The surface that this nanobody covered on its target, an ankyrin repeat domain-containing protein from Alicyclobacillus fastidiosus, was made of helices, adjoining loops and strands. It was largely nonpolar, with several acidic side chains in the loops.

Target sequence: MEFIKHDDPLAISFVRAVKTGNLDALRRLLNEVPGLASKRAIDNKGGSRTTLHVVTDWPGYYPNGPVIVKMLIDAGADPNGSATGGTFSETPLHWAASSDDVDVAAALIDGGANIEVSGGQLVVATAHHWTMQ

Starting nanobody: QVQLQESGGGLVQAGGSLRLSCAASGSISGGRILGWYRQAPGKQRELVAAIIGYELLVYANSVKGRFTISRDNAANTVYLQMNSLKPEDTAVYYCNVILLLRPHSFKNYWGQGTQVTVSS

Predicted complex (target, then binder):
């Protein structure tokens, strides 16, 4: 099943594990529910978001965010999946960038997130982090 | 509505340098993804460099160590400093600015491109 209702107890538990940075709970959910990382949460209006949109959701900076990104991608999440039902088809990288969540953005890029999603081919890029001193 | 105009392209000998500028008609201080892309004849457009958020710099492996992307929000301008240029850097270079409006919307702007030609 590709979709889970946003108010399903599984979806609620997943969101809680991600937003609290609870790696043990997340690992258990991923092991207990095959294909969970690649599922979408769907709302009553037919809008949907990927599991990676949960970790990039505003305001960002969830505990263990970069680790969770890697866990989800390794478990089958598509870093280029777009949210639906909004004005634009935003990816998890767009959401991380909007929050300036640099470490989560870097983890997404390392996991294969496209920076240009409309008409460009993915080019292998190395994240390079410059910190103002 | 933001309009982007690239400049600074031209013909240069291998080993030379160029600085590309991307002037925006409006503020780019809200830009969360700023990028330079290039397209050579017969090839698909590819990422050259990007700034994600304020401080995450991303470079294509082929230009890392030679190119530097930067922004000047007061001048509404994105730059690409290109050093140690090679013939394979020959392409049309495009500026891209994505303004990310919180929480879940964005505006995506492209420039018209500027030609860079590196002679051997």
């Amino acid at each position: 099943m590709e979709f889970i209702k946003h108010d399903d107890p599984l979806a609620i538990s997943f969101v809680r594990a991600v937003k609290t940075g609870n790696l043990d709970a997340l690992r258990r959910l991923l092991n207990e529910v095959p294909g969970l990382a690649s599922k979408r949460a769907i709302d009553n209006k037919g809008g949907s978001r990927t599991t990676l949109h949960v970790v990039t959701d505003w305001p960002g900076y969830y505990p263990n965010g970069p680790v969770i990104v890697k866990m989800l991608i390794d478990a089958g999440a598509d870093p280029n999946g777009s949210a639906t039902g909004g004005t634009f088809s935003e990816t998890p990288l767009h959401w991380a960038a909007s929050s300036d969540d640099v470490d989560v953005a870097a983890a997404l890029i390392d996991g294969g997130a496209n920076i240009e999603v409309s008409g460009g081919q993915l080019v292998v890029a190395t994240a390079h982090h410059w910190t103002m001193q | 509505q933001v309009q982007l105009q690239e400049s600074g392209g031209g013909l240069v000998q291998a080993g030379g340098s160029l600085r590309l500028s991307c002037a925006a008609s409006g503020s780019i201080s809200g830009g969360r993804i700023l990028g330079w892309y290039r397209q050579a004849p017969g090839k698909q457009r590819e990422l050259v460099a990007a700034i994600i958020g304020y401080e995450l710099l991303v470079y294509a492996n082929s230009v890392k160590g030679r190119f530097t992307i930067s922004r000047d929000n007061a001048a509404n301008t994105v730059y690409l400093q290109m050093n140690s240029l090679k013939p394979e850097d020959t392409a049309v270079y495009y500026c891209n600015v994505i303004l990310l409006l919180r929480p879940h919307s964005f505006k995506n702007y492209w420039g018209q491109g500027t030609q860079v030609t590196v002679s051997s």

All structures here were computed, and whether a change raised or lowered binding was predicted without experimental confirmation. Residues are numbered sequentially along each chain, not by an antibody scheme. Each design was built from, and compared with, the best so far, called the reference.

## Design 1: positions 54, 55 and 102

The starting nanobody received serine in place of Tyr54 and histidine in place of Glu55 in CDR2, and glutamate in place of Arg102 in CDR3. Tyr54 had made a backbone hydrogen bond to target Asp100, Glu55 had hydrogen-bonded to target His129, and Arg102 had only grazed target Trp58 and Ser98.

The result was a large predicted gain, and this design became the reference. In a shifted pose, Ser54 kept the backbone bond and added a second hydrogen bond to Asp100, His55 lay against target Val102, and Glu102 had no steady partner. A small hydroxyl suits a nearby carboxylate and may have helped, though the three changes cannot be separated.

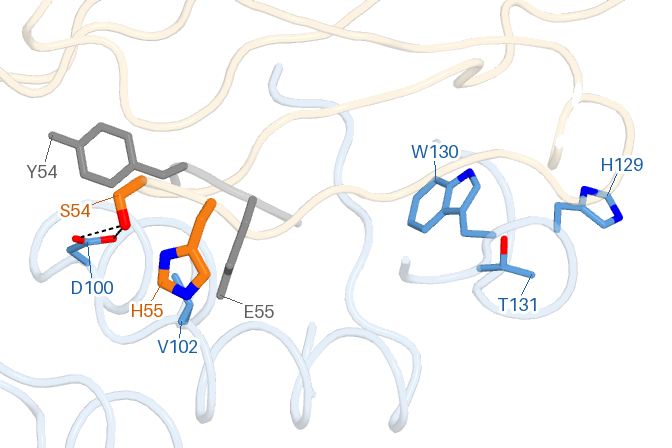
Histidine in place of Glu55 and serine in place of Tyr54 near target Asp100, Val102 and His129, with old side chains gray, new ones orange and target residues blue. In every panel, a dashed line is a polar contact in that particular model; the description keeps to bonds found in a majority of the models.

## Design 2: positions 59 and 106

This design had phenylalanine in place of Tyr59 in CDR2 and glycine in place of Phe106 in CDR3. Tyr59 had rested on target Gln133, and Phe106 on target Phe88, Glu90, His94 and Val117.

A predicted loss followed. The binder moved, and both new residues merely brushed the target, although binder His104 gained a backbone hydrogen bond to target Thr87. Removing a well-packed ring was a plausible cause, but the missing tyrosine hydroxyl may also have mattered.

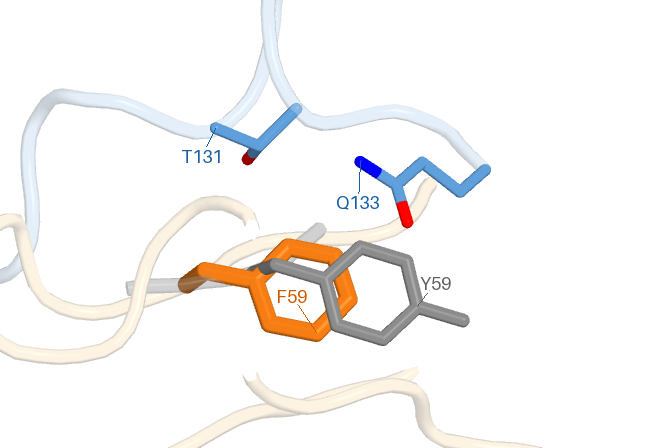
Phenylalanine in place of Tyr59, with target Thr131 and Gln133.

## Design 3: position 56

The single change was phenylalanine in place of Leu56, a CDR2 residue nestled against target Val102, Ala105, Ala106 and Met132.

It brought a large predicted loss. Phe56 kept the first three partners and reached target Ile109, but the pose shifted, and binder Ile52, Val58 and Leu100 each lost a contact. The ring was probably too bulky to sit there without displacing its neighbours.

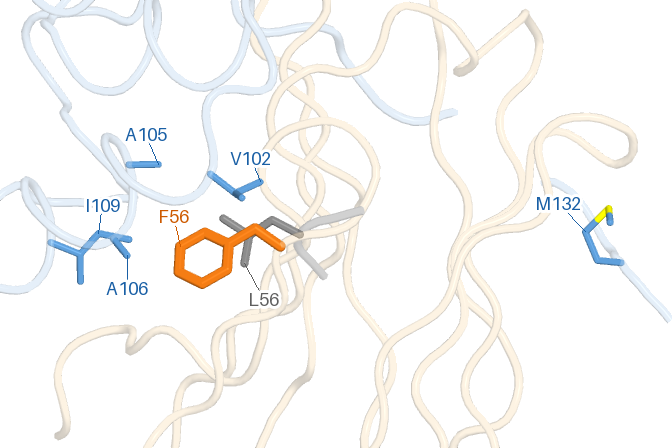
Phenylalanine in place of Leu56, with target Val102, Ala105, Ala106, Ile109 and Met132.

## Design 4: positions 56 and 100

Valine in place of Leu56 was paired with tyrosine in place of Leu100. The first leucine had covered the patch around target Ala105, and the second, in CDR3, had touched target Ala97 and Ser98.

The predicted loss was large, and no reliable binding arrangement emerged. Valine may have been too short or tyrosine too large, but there were no trustworthy contacts to tell which.

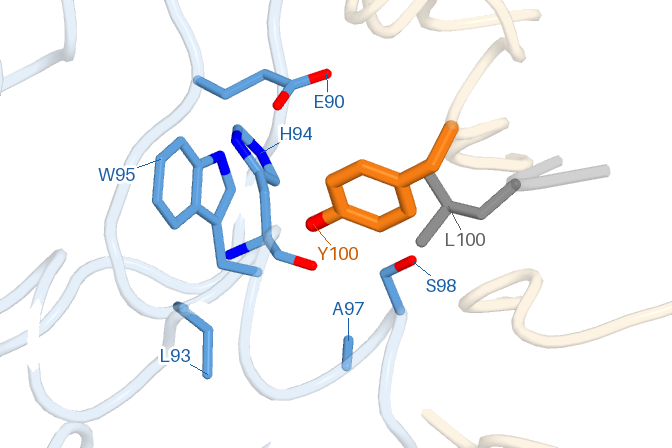
Tyrosine in place of Leu100, overlaid on the reference pose near target His94, Ala97 and Ser98.

## Design 5: positions 56 and 106

Next came glycine in place of Leu56 and leucine in place of Phe106. The old residues had occupied separate patches, around target Ala105 and target His94 respectively.

This pair gave a large predicted loss, and the binder could not be placed with confidence. Both changes reduced nonpolar surface, so either could have weakened the packing.

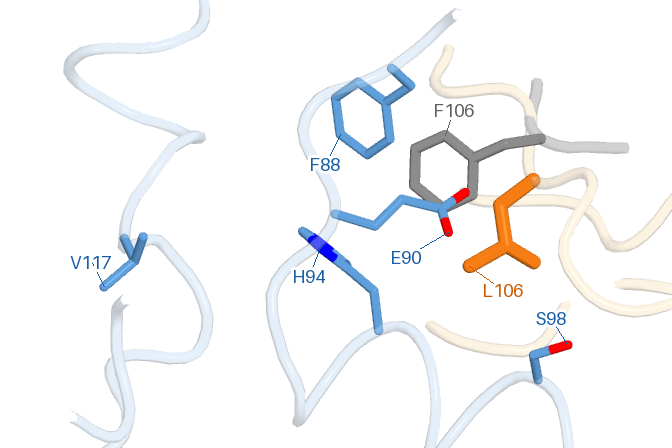
Leucine in place of Phe106, with target Phe88, Glu90, His94 and Val117.

## Design 6: position 53

Here CDR2 carried glutamate in place of Gly53, which had lightly touched target Ala97, Asp100 and Val102.

The outcome was a large predicted loss, with no dependable pose. Glutamate probably crowded a tight spot and brought negative charge close to Asp100. The loop may also have needed a backbone shape that glycine adopts easily.

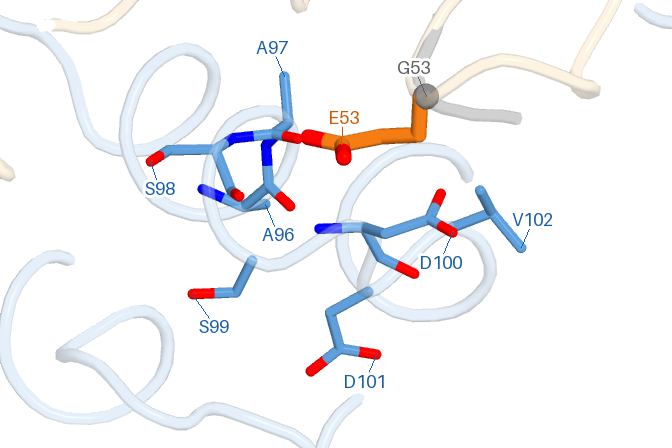
Glutamate in place of Gly53, overlaid on the reference pose near target Ala97, Asp100 and Val102.

## Design 7: position 54

This design carried arginine in place of Ser54, whose backbone and side chain had both hydrogen-bonded to target Asp100.

Despite the complementary charges, there was a large predicted loss. The pose changed and only the backbone bond survived. The site seemed to suit a short hydrogen-bond donor better than a long, flexible one.

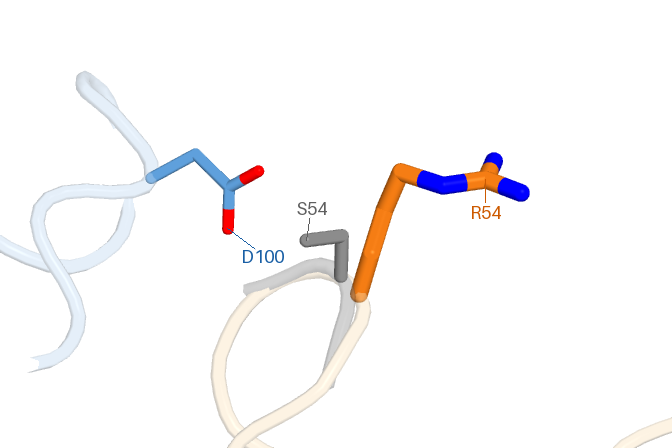
Arginine in place of Ser54 beside target Asp100, with the earlier binder overlaid on the new pose.

## Design 8: position 56

Glycine in place of Leu56 now appeared alone, removing the side chain that had met target Val102, Ala105, Ala106 and Met132.

A large predicted loss resulted, and the pose was uncertain. Leaving this nonpolar patch unfilled was the likely reason. This change was therefore enough to account for design 5, which says little about leucine at binder position 106.

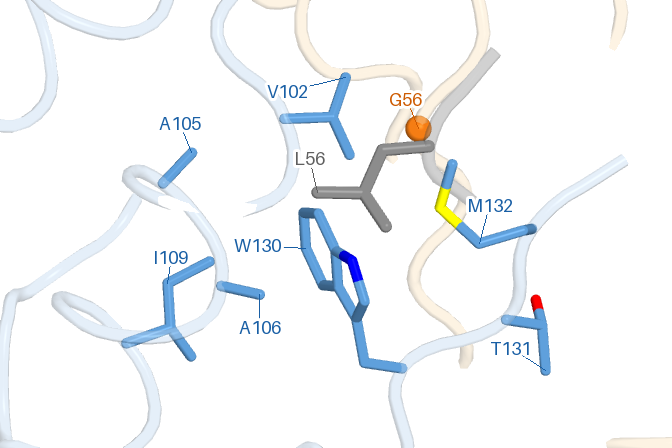
Glycine in place of Leu56, with target Val102, Ala105, Ala106 and Met132.

## Design 9: positions 54 and 106

Arginine in place of Ser54 was combined with isoleucine in place of Phe106. The serine had bonded to target Asp100, and the ring had contacted target Phe88, Glu90, His94 and Val117.

Together they produced a large predicted loss. Arg54 did form a salt bridge with Asp100 this time, but binder His55 left target Val102, and Ile106 did not reach Val117. Since arginine had already fared poorly alone, isoleucine's share was unclear. A new salt bridge did not guarantee a better prediction.

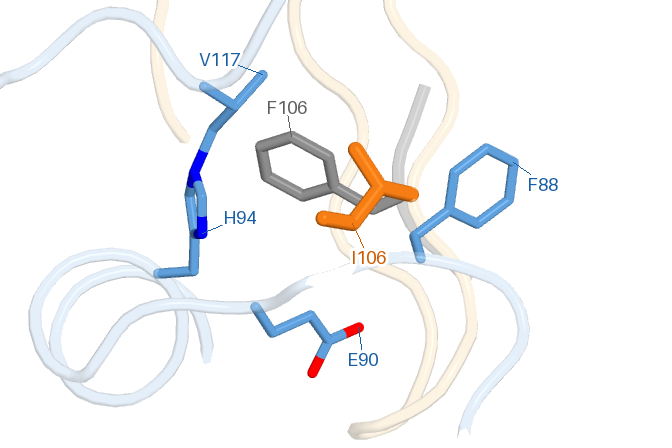
Isoleucine in place of Phe106, with target Phe88, Glu90, His94 and Val117.

## Design 10: positions 56 and 59

The changes were isoleucine in place of Leu56, which had packed around target Ala105, and glutamine in place of Tyr59, which had touched target Gln133.

Again the predicted loss was large, and no convincing complex was found. Isoleucine matches leucine in size but branches nearer the backbone, so shape may have mattered. Losing the tyrosine ring was another possible cause.

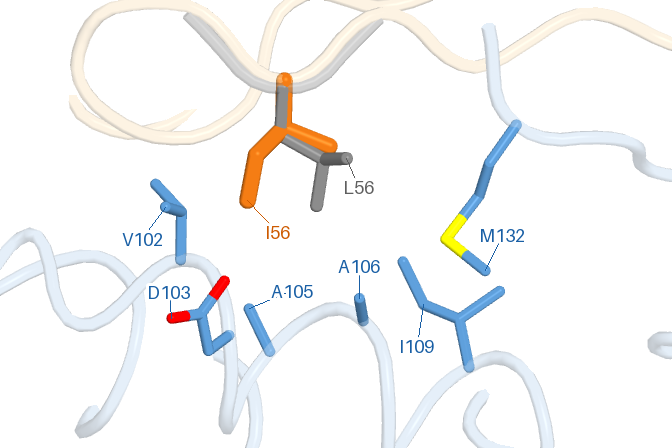
Isoleucine in place of Leu56, overlaid on the reference pose near target Val102, Ala105 and Ala106.

## Design 11: position 100

CDR3 received glutamate in place of Leu100, which had lain against target Ala97 and Ser98.

This yielded a predicted gain and a new reference. Glu100 hydrogen-bonded to Ser98, as did binder His104 to target Glu90. Binder Ile33 and Ile98 also picked up target Leu93 and His94, respectively. The serine hydroxyl was probably better served by a hydrogen-bond acceptor than by a hydrocarbon, and the surrounding residues appeared to settle closer.

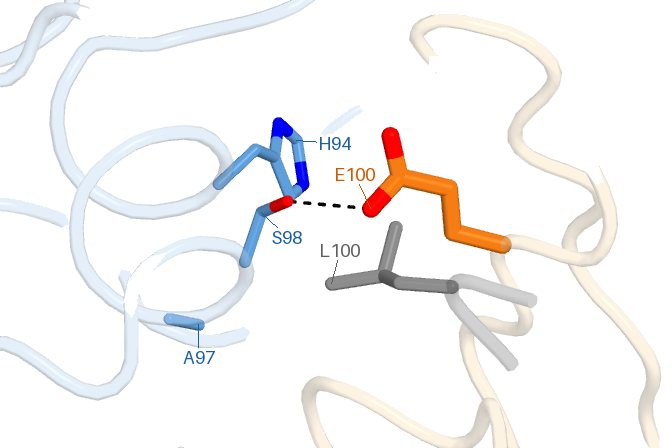
Glutamate in place of Leu100, with target His94, Ala97 and Ser98.

## Design 12: positions 101 and 108

Both changes lay in CDR3: proline in place of Leu101 and lysine in place of Asn108. Leu101 had had no lasting contact, while Asn108 had touched target Phe88 and hydrogen-bonded to the backbone of target Ser118.

A predicted gain made this the reference. Lys108 stayed on Phe88 and formed a salt bridge with target Glu116, and binder Val58, Asn61 and Ile98 added packing. Lysine can lay its hydrocarbon stem on a ring while its tip meets an acid. Pro101 stayed clear of the target but may have stiffened the loop, so neither change can take sole credit.

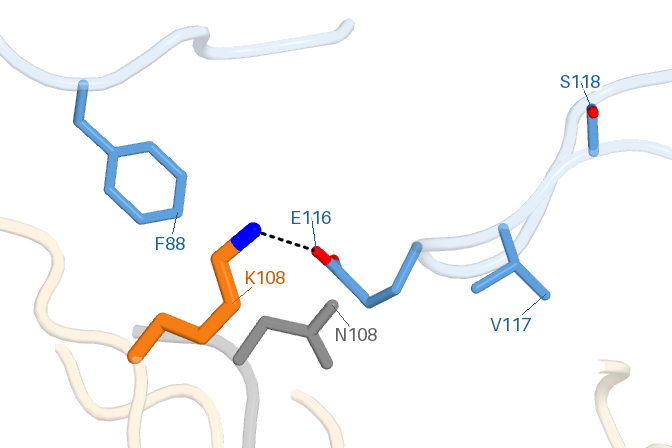
Lysine in place of Asn108, with target Phe88, Glu116 and Ser118.

## Design 13: position 32

In CDR1, asparagine stood in place of Arg32, which had packed against target Ala97 and Ser98.

The change came out as a predicted loss. Asn32 touched only Ala97, and the binder shifted. Its framework residues Tyr37 and Leu47 lost target Val117 and Ile115, and its Leu57 lost a backbone hydrogen bond with target Ala125. The longer arginine may have helped maintain the binder's orientation.

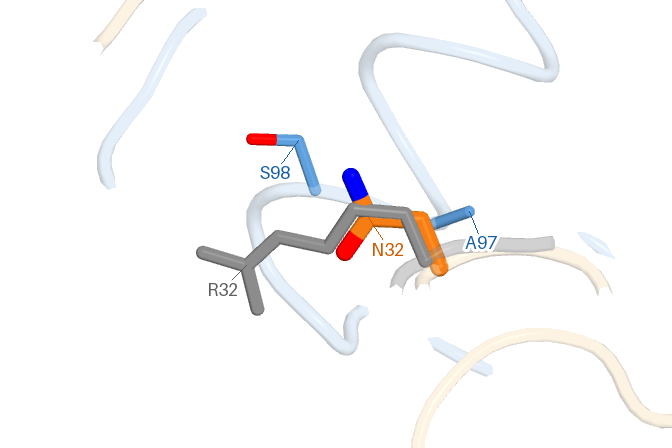
Asparagine in place of Arg32, with target Ala97 and Ser98.

## Design 14: positions 52, 100 and 108

This design had valine in place of Ile52, leucine in place of Glu100 and asparagine in place of Lys108. Ile52, in CDR2, had packed among target Leu93, Ala97, Ile109 and Ile115. Glu100 had bonded to target Ser98, and Lys108 had met target Phe88 and Glu116.

The combination gave a large predicted loss. In an altered pose, Val52 only skimmed its patch, Leu100 touched target His94 and Ser98 without the hydrogen bond, and Asn108 had no stable contact. Binder Arg45 took up a salt bridge with Glu116, but contacts to target Val117, Leu122 and Ala125 disappeared. Looser packing and both reversions may all have contributed.

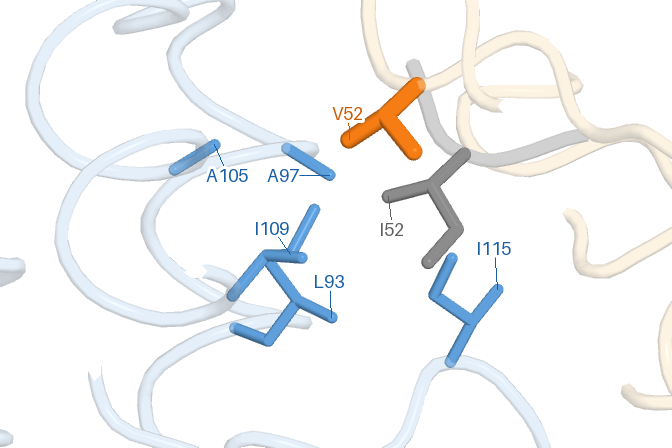
Valine in place of Ile52, with target Leu93, Ala97, Ile109 and Ile115.

## Design 15: positions 32 and 55

Asparagine in place of Arg32 was joined by tyrosine in place of His55. The arginine had touched target Ala97 and Ser98, and the histidine target Val102.

The pair registered a predicted loss. Asn32 kept both partners, and Tyr55 retained Val102 while adding target Met132 and a backbone hydrogen bond with target Gln133. Yet the pose shifted, and contacts to target Val117, Leu122 and Ala125 were lost. The resemblance to design 13 suggested an effect of asparagine on orientation that tyrosine did not offset.

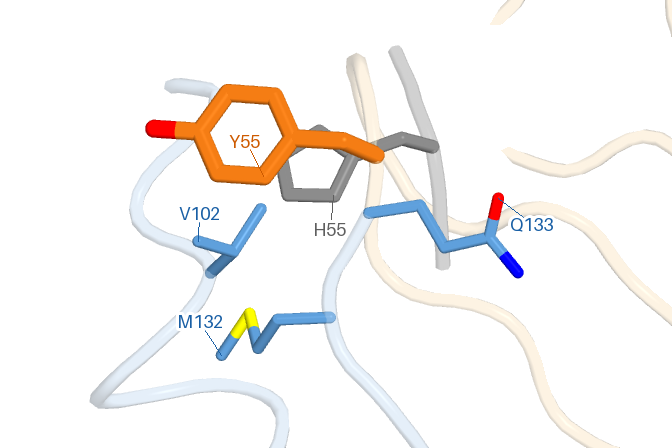
Tyrosine in place of His55, with target Val102, Met132 and Gln133.

## What the predictions favored

The best overall was design 12, a large predicted gain over the start with a confidently modelled interface. It carried Ser54, His55, Glu100, Pro101, Glu102 and Lys108.

Final nanobody: QVQLQESGGGLVQAGGSLRLSCAASGSISGGRILGWYRQAPGKQRELVAAIIGSHLLVYANSVKGRFTISRDNAANTVYLQMNSLKPEDTAVYYCNVILEPEPHSFKKYWGQGTQVTVSS

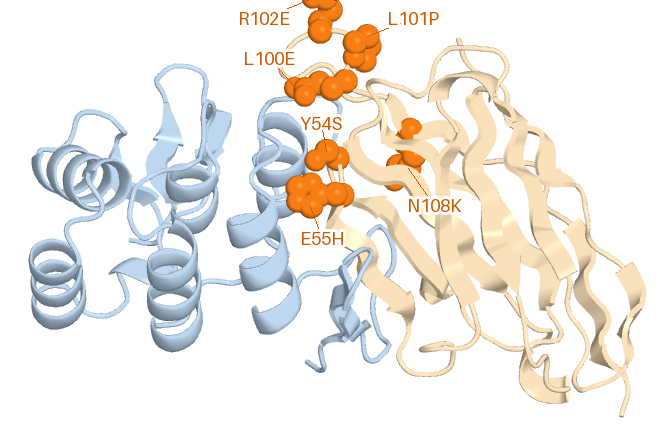
The final complex, with the target pale blue, the binder pale orange and side chains that differ from the start as orange spheres.

The predictions favored closely fitted aliphatic side chains on the target's nonpolar helical surface: leucine at binder position 56 and, less certainly, isoleucine at 52. Binder Phe106 covered target Phe88 and His94, although it was never changed alone. Binder residues 57, 59 and 61 made backbone hydrogen bonds along the target stretch from Gln121 to Ala125, while binder Tyr37 and Leu47 sat near target Ile115.

The favored polar pairings were binder Ser54 with target Asp100, binder Glu100 with target Ser98, and probably binder Lys108 with target Glu116. The predictions also favored keeping the binder's long Arg32 and small Gly53. They argued against a ring or a missing side chain at 56, an acid at 53, arginine at 54 and asparagine at 32, and against local contacts gained at the expense of the rest of the interface.